# Substitutions in an antibody Fv directed at antibiotic biosynthesis monooxygenase

The target is antibiotic biosynthesis monooxygenase from Pseudomonadota: MYAVTVLFDIRPEYESNFEARVVRQAAESLDLEPGCRVFDVCRDEDQRNRFFLYEIYDDDDAFRAHLESNHFQAFDDDIRAWVLKKKVWTYRRLRPLG

The starting Fv, numbered sequentially along each chain, is: VH: QVQLVQSGAEVKKPGASVKVSCKASGYDVAYADYHWVRQAPGQGLEWMGETIPFGFNPTYNEKFKGKATMTRDTSTSTAYMELSSLRSEDTAVYYCTIDEQMDDGFQYWGQGTLVTVSS VL: DIVMTQTPLSLSVTPGQPASISCRSSQSPSYYDYDYELEWYLQKPGQSPKLLIYKLSQLGSGVPDRFSGSGSGTGFTLKISRVEAEDVGVYYCFQSYRYPYTFGGGTKLEIK

Predicted starting complex, target first:
């Protein structure tokens, strides 16, 4: 399995908008992408404008399909003005074995 | 050893465009974040934007939005930056650099590409 | 945008003597007031920039320990304990905490 983690720092005035929008994106990815297995959305308890995403895909081609999807590109466009920083990391998930 | 090799110097007329390439070699560089940094003659460094792996939309410094288009080809480990509607103010050295997944700063830099826009 | 302001603009140093370069940010480039996205770069004449310090105080690969970084809040300092001839160039502070990422204006170090 292919793991992706994302860190977002969001403009404080848009924290609630981003939370709602990214939770919708998670649901859309899980519903519309056969290769998306996990899409967890977490919010930092102390710095409330910081979000962490944990995503699992079948392989790197499935992640590429996610990035090319219309629903993801709409999400990325919607949130762009709200983002103060974004970081993406990719991993091969060693356990649990997929 | 990670190495970044940029395309050669370019001389362009106002209104033209230019595409600078940055080819990476070495271990684990195919999935790095690529950054572009500008240095006008006699001036300091200026961050232009970044691409992250896998076709995420680039993040641009607003100053260069609409001027610069940043792309990458992961199959060749090559990043590209295209500058459109060139003006004399776009004369500068353009550097590529990478941020590895270890979050330890810009450890590796390209040699720079001089773009000269002469009227 | 986070504005990074360096002082001095230039300095001349006798070899073997210490040097100190200051950087001030318009807002703190830190998570939790201890995790700083603050870096220092050296650009030697005719060369690409090279990483000296990352995360406020961590030495880059192959950087001699006569270089050190420190600071807190919005004020940061790069120190060179004993300046050598190879240290000539322009020093930049840099924040990668918030888009757009920004460099300081640079500090030119010369040998006197």
């Amino acid at each position: 399995m292919y793991a992706v983690t994302v860190l977002f720092d969001i403009r404080p005035e848009y924290e609630s908008n981003f939370e709602a929008r990214v939770v919708r994106q998670a649901a859309e990815s899980l519903d519309l992408e056969p290769g998306c297995r996990v899409f967890d959305v977490c919010r930092d308890e102390d710095q409330r404008n910081r979000f962490f995403l944990y995503e699992i895909y079948d392989d790197d081609d499935a992640f590429r399909a996610h990035l090319e999807s219309n629903h993801f590109q709409a999400f990325d466009d919607d949130i762009r003005a709200w983002v103060l920083k974004k970081k993406v990391w990719t991993y091969r998930r060693l356990r649990p074995l997929g | 050893q990670v190495q970044l090799v940029q395309s050669g110097a370019e001389v362009k007329k106002p209104g033209a465009s230019v595409k600078v390439s940055c080819k990476a070699s070495g271990y684990d560089v195919a999935y790095a974040d690529y950054h572009w940094v500008r240095q006008a003659p006699g001036q300091g460094l200026e961050w232009m934007g970044e691409t992250i792996p896998f076709g995420f939309n680039p993040t641009y410094n607003e100053k260069f939005k609409g001027k610069a288009t940043m792309t990458r080809d992961t199959s060749t480990s090559t990043a590209y930056m295209e500058l459109s509607s060139l003006r004399s103010e776009d004369t500068a050295v353009y550097y590529c650099t990478i941020d590895e997944q270890m979050d330890d700063g810009f450890q590796y830099w390209g040699q720079g590409t001089l773009v000269t826009v002469s009227s | 945008d986070i504005v990074m302001t360096q002082t001095p603009l230039s300095l001349s140093v006798t070899p073997g003597q210490p040097a100190s370069i200051s950087c001030r940010s318009s807002q703190s480039p830190s998570y939790y007031d201890y995790d700083y996205e603050l870096e220092w770069y050296l650009q030697k004449p005719g060369q690409s920039p090279k990483l000296l310090i990352y995360k406020l105080s961590q030495l880059g690969s192959g950087v001699p320990d006569r270089f050190s970084g420190s600071g807190s809040g919005t004020g940061f300092t790069l120190k060179i304990s004993r300046v050598e001839a190879e240290d000539v160039g322009v020093y930049y502070c840099f924040q990668s905490y918030r888009y757009p990422y920004t460099f300081g204006g640079g500090t030119k170090l010369e040998i006197k």

The structures and binding effects described here may be plausible, but all are computed and none is measured.

## Heavy Y31L and F56M, light Y31W and Y99L

Replacing these four aromatic loop residues is predicted to impair binding. No reliable pose emerges, so the cause cannot be assigned. Originally, heavy Phe56 packs against target Leu67, Phe72, Lys86 and Val88, light Tyr31 hydrogen-bonds to target Asp9, and light Tyr99 lies along target residues 83–85. Heavy Tyr31 is marginal.

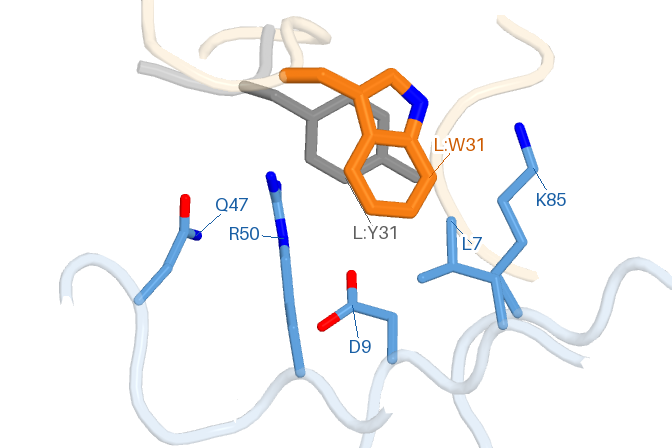
Light Y31W near target Asp9 and Arg50, with the old side chain gray, the new one orange and target residues blue. Only one of the repeated predictions is pictured each time, with dashes for its possible hydrogen bonds; the text counts only contacts that most of the models share.

## Light R98Y

Light R98Y, in CDR-L3, leaves predicted affinity about unchanged and is not kept. Arginine forms a salt bridge with target Asp9 and packs on Leu84. Tyrosine, in a shifted pose, packs on target Arg11 and Leu84, while heavy Asp103 pairs with target Lys85. These contacts may offset the lost bridge.

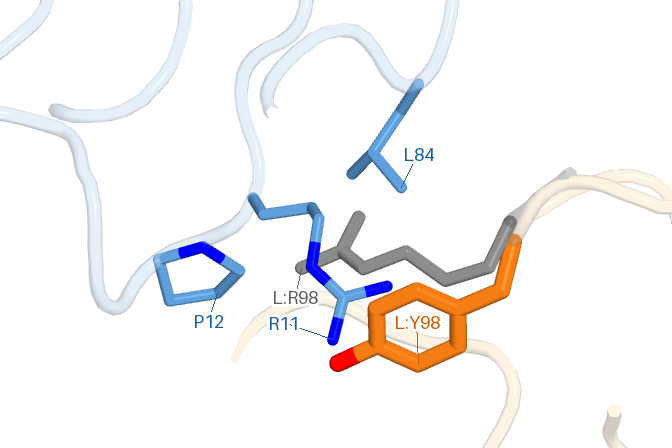
Light R98Y near target Arg11 and Leu84, with the old binder laid onto the new pose.

## Heavy I52Q and P53L

Together, heavy I52Q and P53L in CDR-H2 give a predicted gain, and this becomes the working design. Ile52 only packs on target Lys86, whereas glutamine hydrogen-bonds to its backbone. Pro53 grazes target Leu67, whereas leucine packs on Phe63 and Thr90. An amide suits exposed strand backbone and leucine suits a nonpolar patch, so either could contribute.

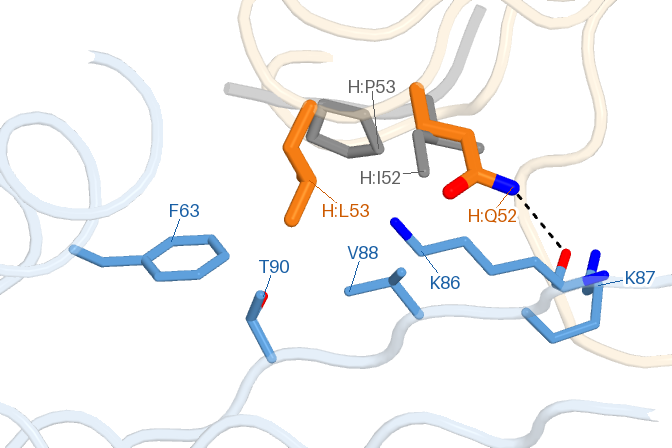
Heavy I52Q and P53L near target Phe63, Lys86 and Thr90.

## Heavy Q101K

With heavy Q101K in CDR-H3, predicted affinity is lower. Glutamine has no stable contact in the working design, while lysine hydrogen-bonds to target Thr90 and its backbone. Heavy Phe56 loses its packing on target Glu68, but the contacts do not clearly explain the result.

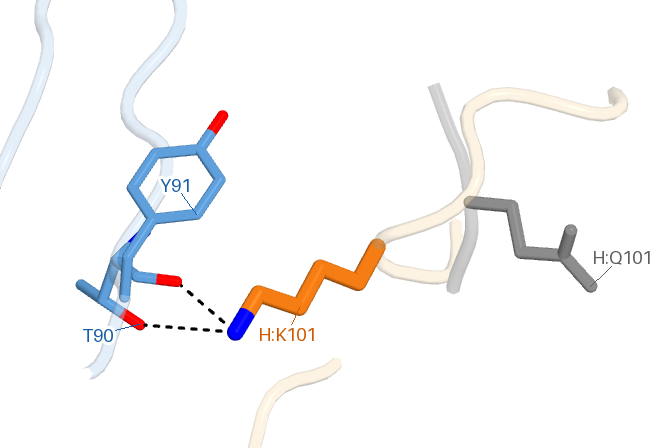
Heavy Q101K near target Thr90 and Tyr91.

## Light R98V

Light R98V comes out far behind in the prediction. The pose is uncertain, but short, branched valine probably cannot replace arginine's reach to target Asp9 and Leu84, or offer tyrosine's alternative packing.

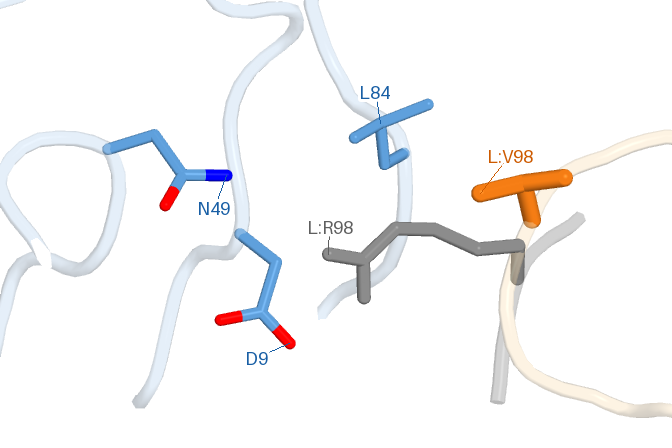
Light R98V near target Asp9 and Leu84.

## Heavy E50D, light Y31P, Y32R and Y97S

These four substitutions bring a predicted loss. In CDR-L1, Pro31 gives up tyrosine's hydrogen bond to target Asp9 and packing on Asp9 and Arg50. Arg32 trades hydrogen bonds to target Asp44 and Arg50 for a salt bridge with Asp44. Heavy position 50 and light 97 remain peripheral, but heavy Gln52 loses its bond to the target backbone. One new charge pair apparently cannot cover these losses.

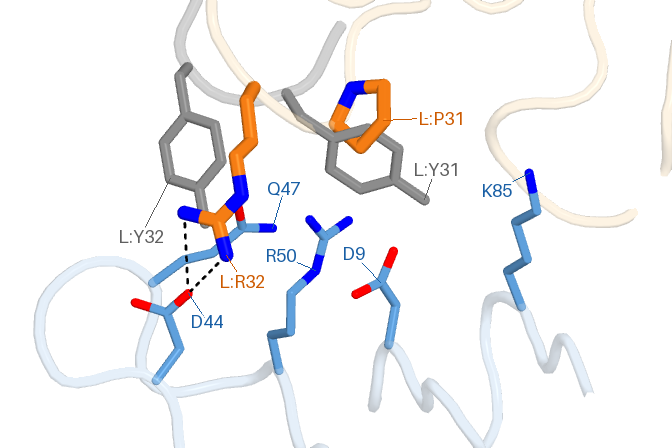
Light Y32R and Y31P near target Asp9, Asp44 and Arg50.

## Heavy L53S and M102Y, light Y32H and Y97D

Predicted affinity is much lower with these four substitutions. Heavy Ser53 loses leucine's packing on target Phe63 and Thr90. Light His32 binds target Gln47 and Arg50 but leaves Asp44, and light Tyr31 disengages from target Asp9. The other two positions make little contact. Weakening both patches together may be responsible.

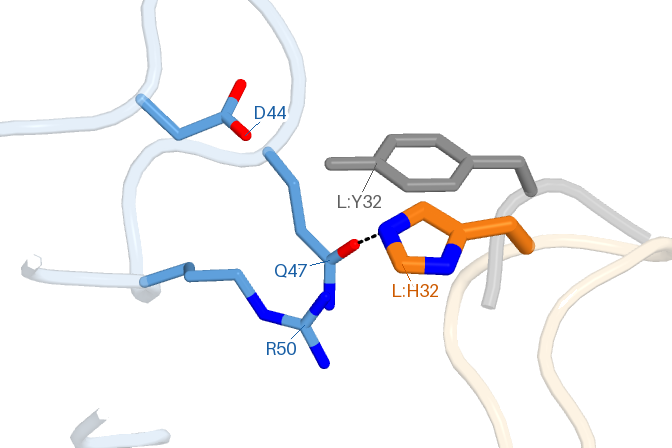
Light Y32H near target Asp44, Gln47 and Arg50.

## Heavy Y31K, F56D and N57P, light Y32L

This combination is predicted to impair binding severely, and its pose is unreliable. It removes side chains that hydrogen-bond to target Asp60 (heavy Tyr31), Asp76 (heavy Asn57), and Asp44 and Arg50 (light Tyr32). It also puts a carboxylate where heavy Phe56 packs on target Leu67 and Glu68, a likely chemical mismatch.

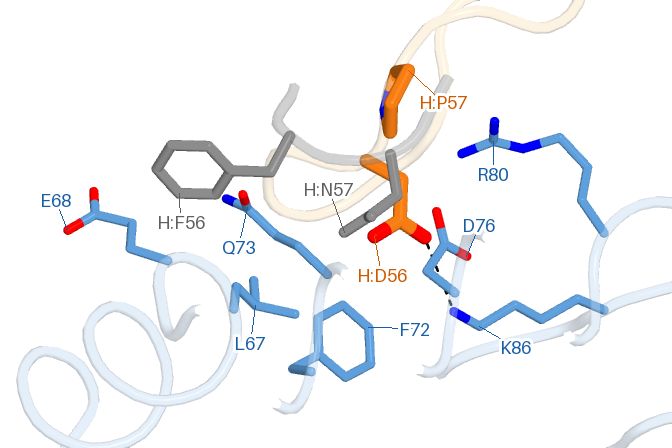
Heavy F56D and N57P near target Leu67, Glu68 and Asp76.

## Heavy M102D, light Y31K, Y32R and S96Q

A large predicted loss follows these four substitutions, with no dependable pose. Heavy Met102 has no lasting contact to lose, while light Ser96 bonds to target Lys85 through its backbone. Replacing both CDR-L1 tyrosines with cations might suit target Asp9 and Asp44, but could repel Arg50.

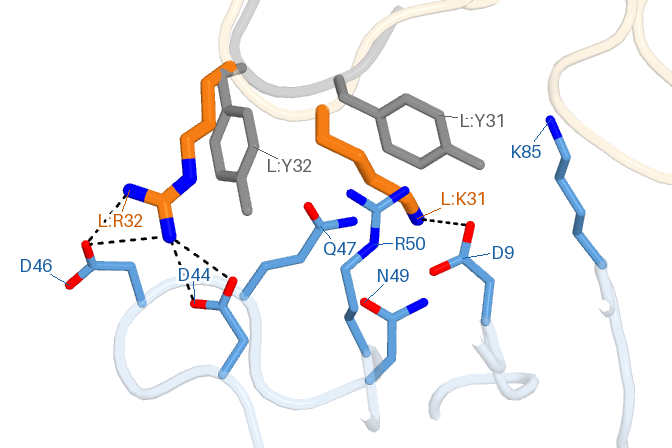
Light Y31K and Y32R near target Asp9, Asp44 and Arg50.

## Light R98Q

Light R98Q comes out behind in the prediction. Glutamine keeps the packing on target Leu84 but loses the salt bridge with Asp9, and heavy Phe54 and Phe56 lose contacts with target Leu67 and Glu68, respectively. Unlike tyrosine, glutamine seems to find little compensation here.

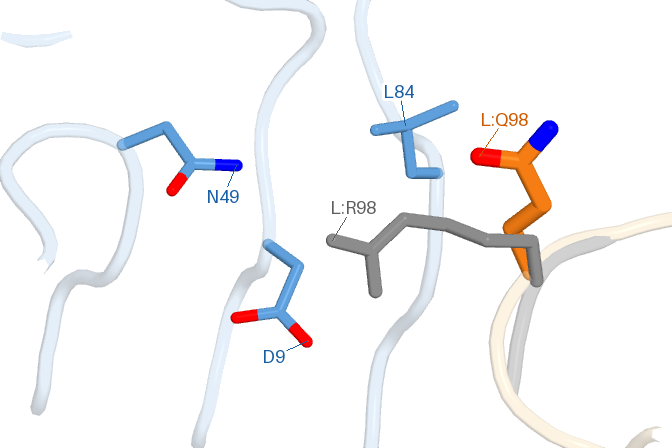
Light R98Q near target Asp9 and Leu84.

## Light Y34G

Light Y34G, in CDR-L1, is predicted to impair binding. Neither residue contacts the target consistently, yet light Tyr31 exchanges packing on target Asp9 for Leu7. Tyr34 may therefore support the loop's shape, which flexible glycine could loosen.

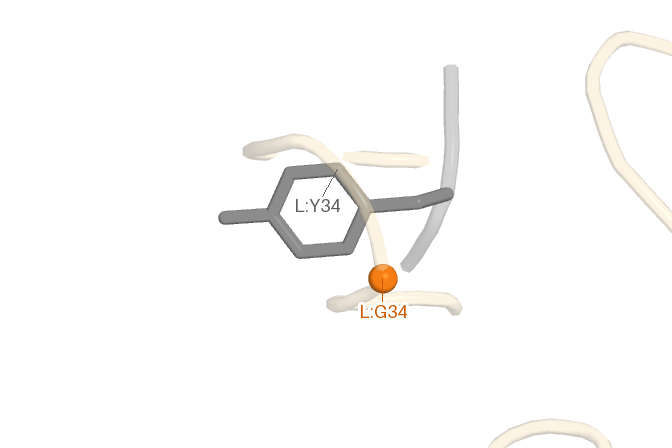
Light Y34G, with no target residue near enough to draw.

## Heavy F56Y, N57P and Q101K, light R98Q

This combination comes out ahead in the prediction and becomes the working design. Heavy Tyr56 packs on target Phe63, Leu67, Phe72, Lys86 and Val88, between helices and strand, whereas phenylalanine reaches Leu67 and Glu68. Heavy Pro57 replaces a hydrogen bond to target Asp76 with packing on Phe72 and Asp76. Heavy Lys101 now bonds to the target Val88 backbone and packs on Trp89, while light Gln98 retains only target Leu84.

Because Q101K and R98Q each give a predicted loss alone, the broader CDR-H2 packing is a plausible source of the gain, although no design isolates it.

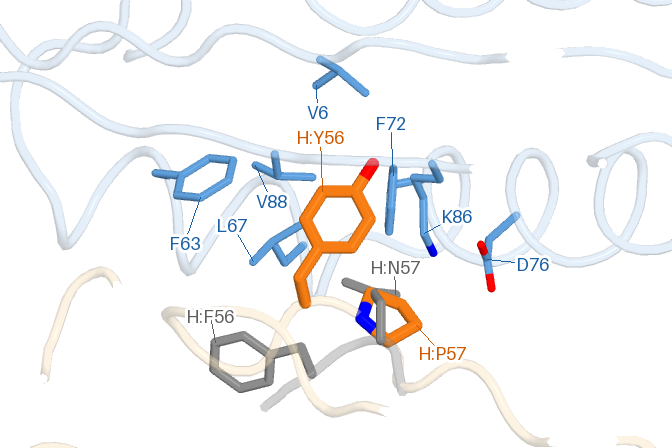
Heavy F56Y and N57P near target Phe63, Leu67, Phe72 and Asp76, with the old binder laid onto the new pose.

## Heavy F54L and Y56A, light Y32F and S96D

These four substitutions fall far behind in the prediction, leaving the pose unresolved. They remove heavy Phe54, which packs on target Tyr2, Asp60, Phe63 and Arg64, along with the heavy Tyr56 ring. Light Phe32 lacks the hydroxyl for bonding to target Asp44, and light Asp96 adds charge near target Lys85. Lost aromatic bulk is one likely cause.

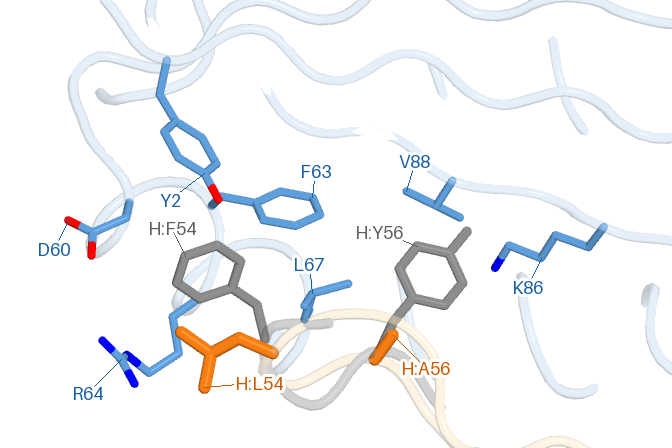
Heavy F54L and Y56A near target Phe63, Arg64, Leu67 and Val88.

## Heavy F54P and Y56D, light Y31S and Y32L

Exchanging these four aromatics gives a large predicted loss. Heavy Pro54 only brushes the target helix, and heavy Asp56 replaces extensive packing with a salt bridge to target Lys86. Light Ser31 bonds to target Gln47 instead of Asp9 and Arg50, and light Leu32 loses target Asp44. The smaller side chains probably cover too little surface.

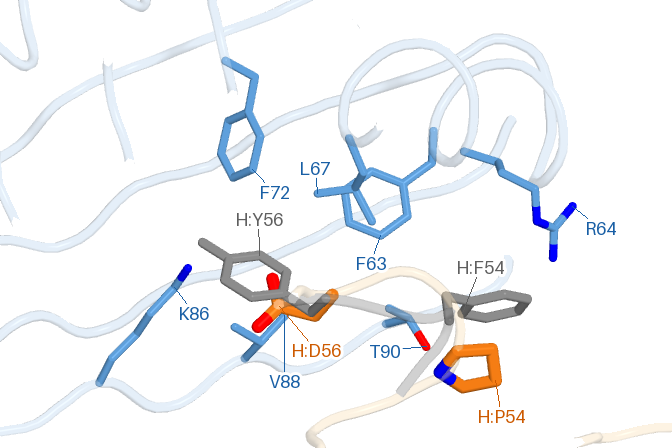
Heavy Y56D and F54P near target Phe63, Leu67 and Lys86.

## Light Y32Q and Y101L

With light Y32Q and Y101L, predicted affinity is far lower. Gln32 loses tyrosine's hold on the target loop at Asp44, Asp46 and Gln47, and Leu101 in CDR-L3 loses a faint contact with target Lys85. Heavy Phe54 and Pro57 also lose packing, suggesting that these tyrosines help position the whole Fv.

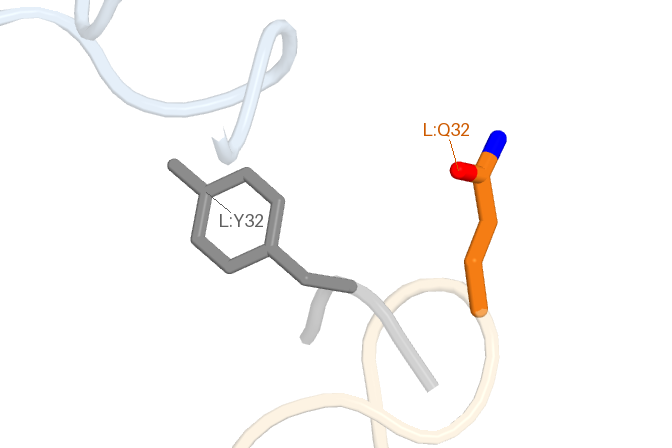
Light Y32Q, with the old binder laid onto the new pose and no target residue near enough to draw.

## Heavy Y56F and D103L

Heavy Y56F with D103L is predicted to impair binding greatly. Without a trustworthy pose, the reason is unclear. Earlier working designs accommodate Phe56, and Asp103 in CDR-H3 has no persistent target contact here. The hydroxyl may matter in this background, or the aspartate may support its loop.

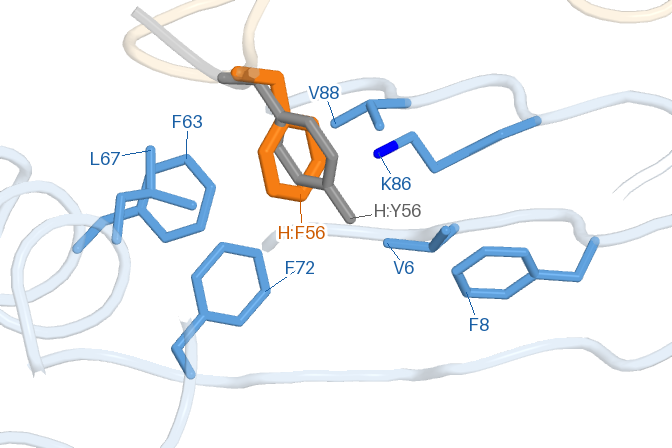
Heavy Y56F near target Phe63, Leu67, Phe72 and Val88.

## Light S96Y

Light S96Y, in CDR-L3, is predicted to improve binding and is kept. Tyrosine preserves serine's backbone hydrogen bond to target Lys85 and adds a bond to Lys87, while heavy Asp33 regains a salt bridge with that lysine. The longer side chain probably carries its hydroxyl to a partner beyond serine's reach.

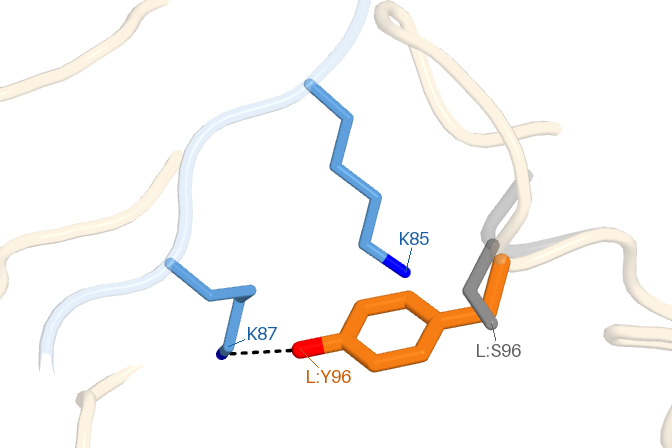
Light S96Y near target Lys85 and Lys87.

## The resulting design

The best design carries heavy I52Q, P53L, F56Y, N57P and Q101K with light S96Y and R98Q. Its interface is confidently modelled, and its predicted affinity is much higher than at the start.

Its sequence is: VH: QVQLVQSGAEVKKPGASVKVSCKASGYDVAYADYHWVRQAPGQGLEWMGETQLFGYPPTYNEKFKGKATMTRDTSTSTAYMELSSLRSEDTAVYYCTIDEKMDDGFQYWGQGTLVTVSS VL: DIVMTQTPLSLSVTPGQPASISCRSSQSPSYYDYDYELEWYLQKPGQSPKLLIYKLSQLGSGVPDRFSGSGSGTGFTLKISRVEAEDVGVYYCFQYYQYPYTFGGGTKLEIK

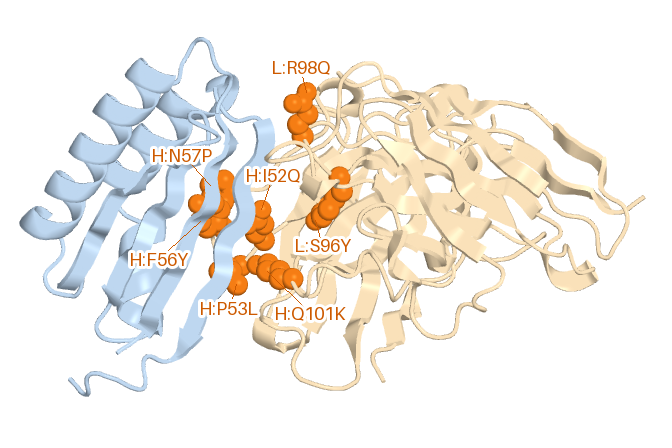
The final complex, with the target pale blue, the binder pale orange and side chains that differ from the start as orange spheres.

## What the target asks of a binder

The predictions favor bulky CDR-H2 side chains against the target's helices and adjoining strand: leucine at heavy 53, aromatics at heavy 54 and 56, and proline at heavy 57 alongside Tyr56. Most of this evidence comes from combined substitutions.

Along target residues 84–89, they favor polar partners. Heavy Gln52, heavy Lys101 and light Tyr99 bond to the backbone. Heavy Asp33, heavy Asp99 and light Tyr96 engage target Lys87, and light Glu37 pairs with target Lys85. Light Tyr31 and Tyr32 supply both packing and hydrogen bonds around target Asp9, Asp44 and Arg50.

The predictions disfavor shrinking the contacting aromatics, trading them for isolated salt bridges, or placing valine at light 98 or glycine at light 34. Heavy Lys101 and light Gln98 appear acceptable only in combination with the substitutions at heavy 56 and 57.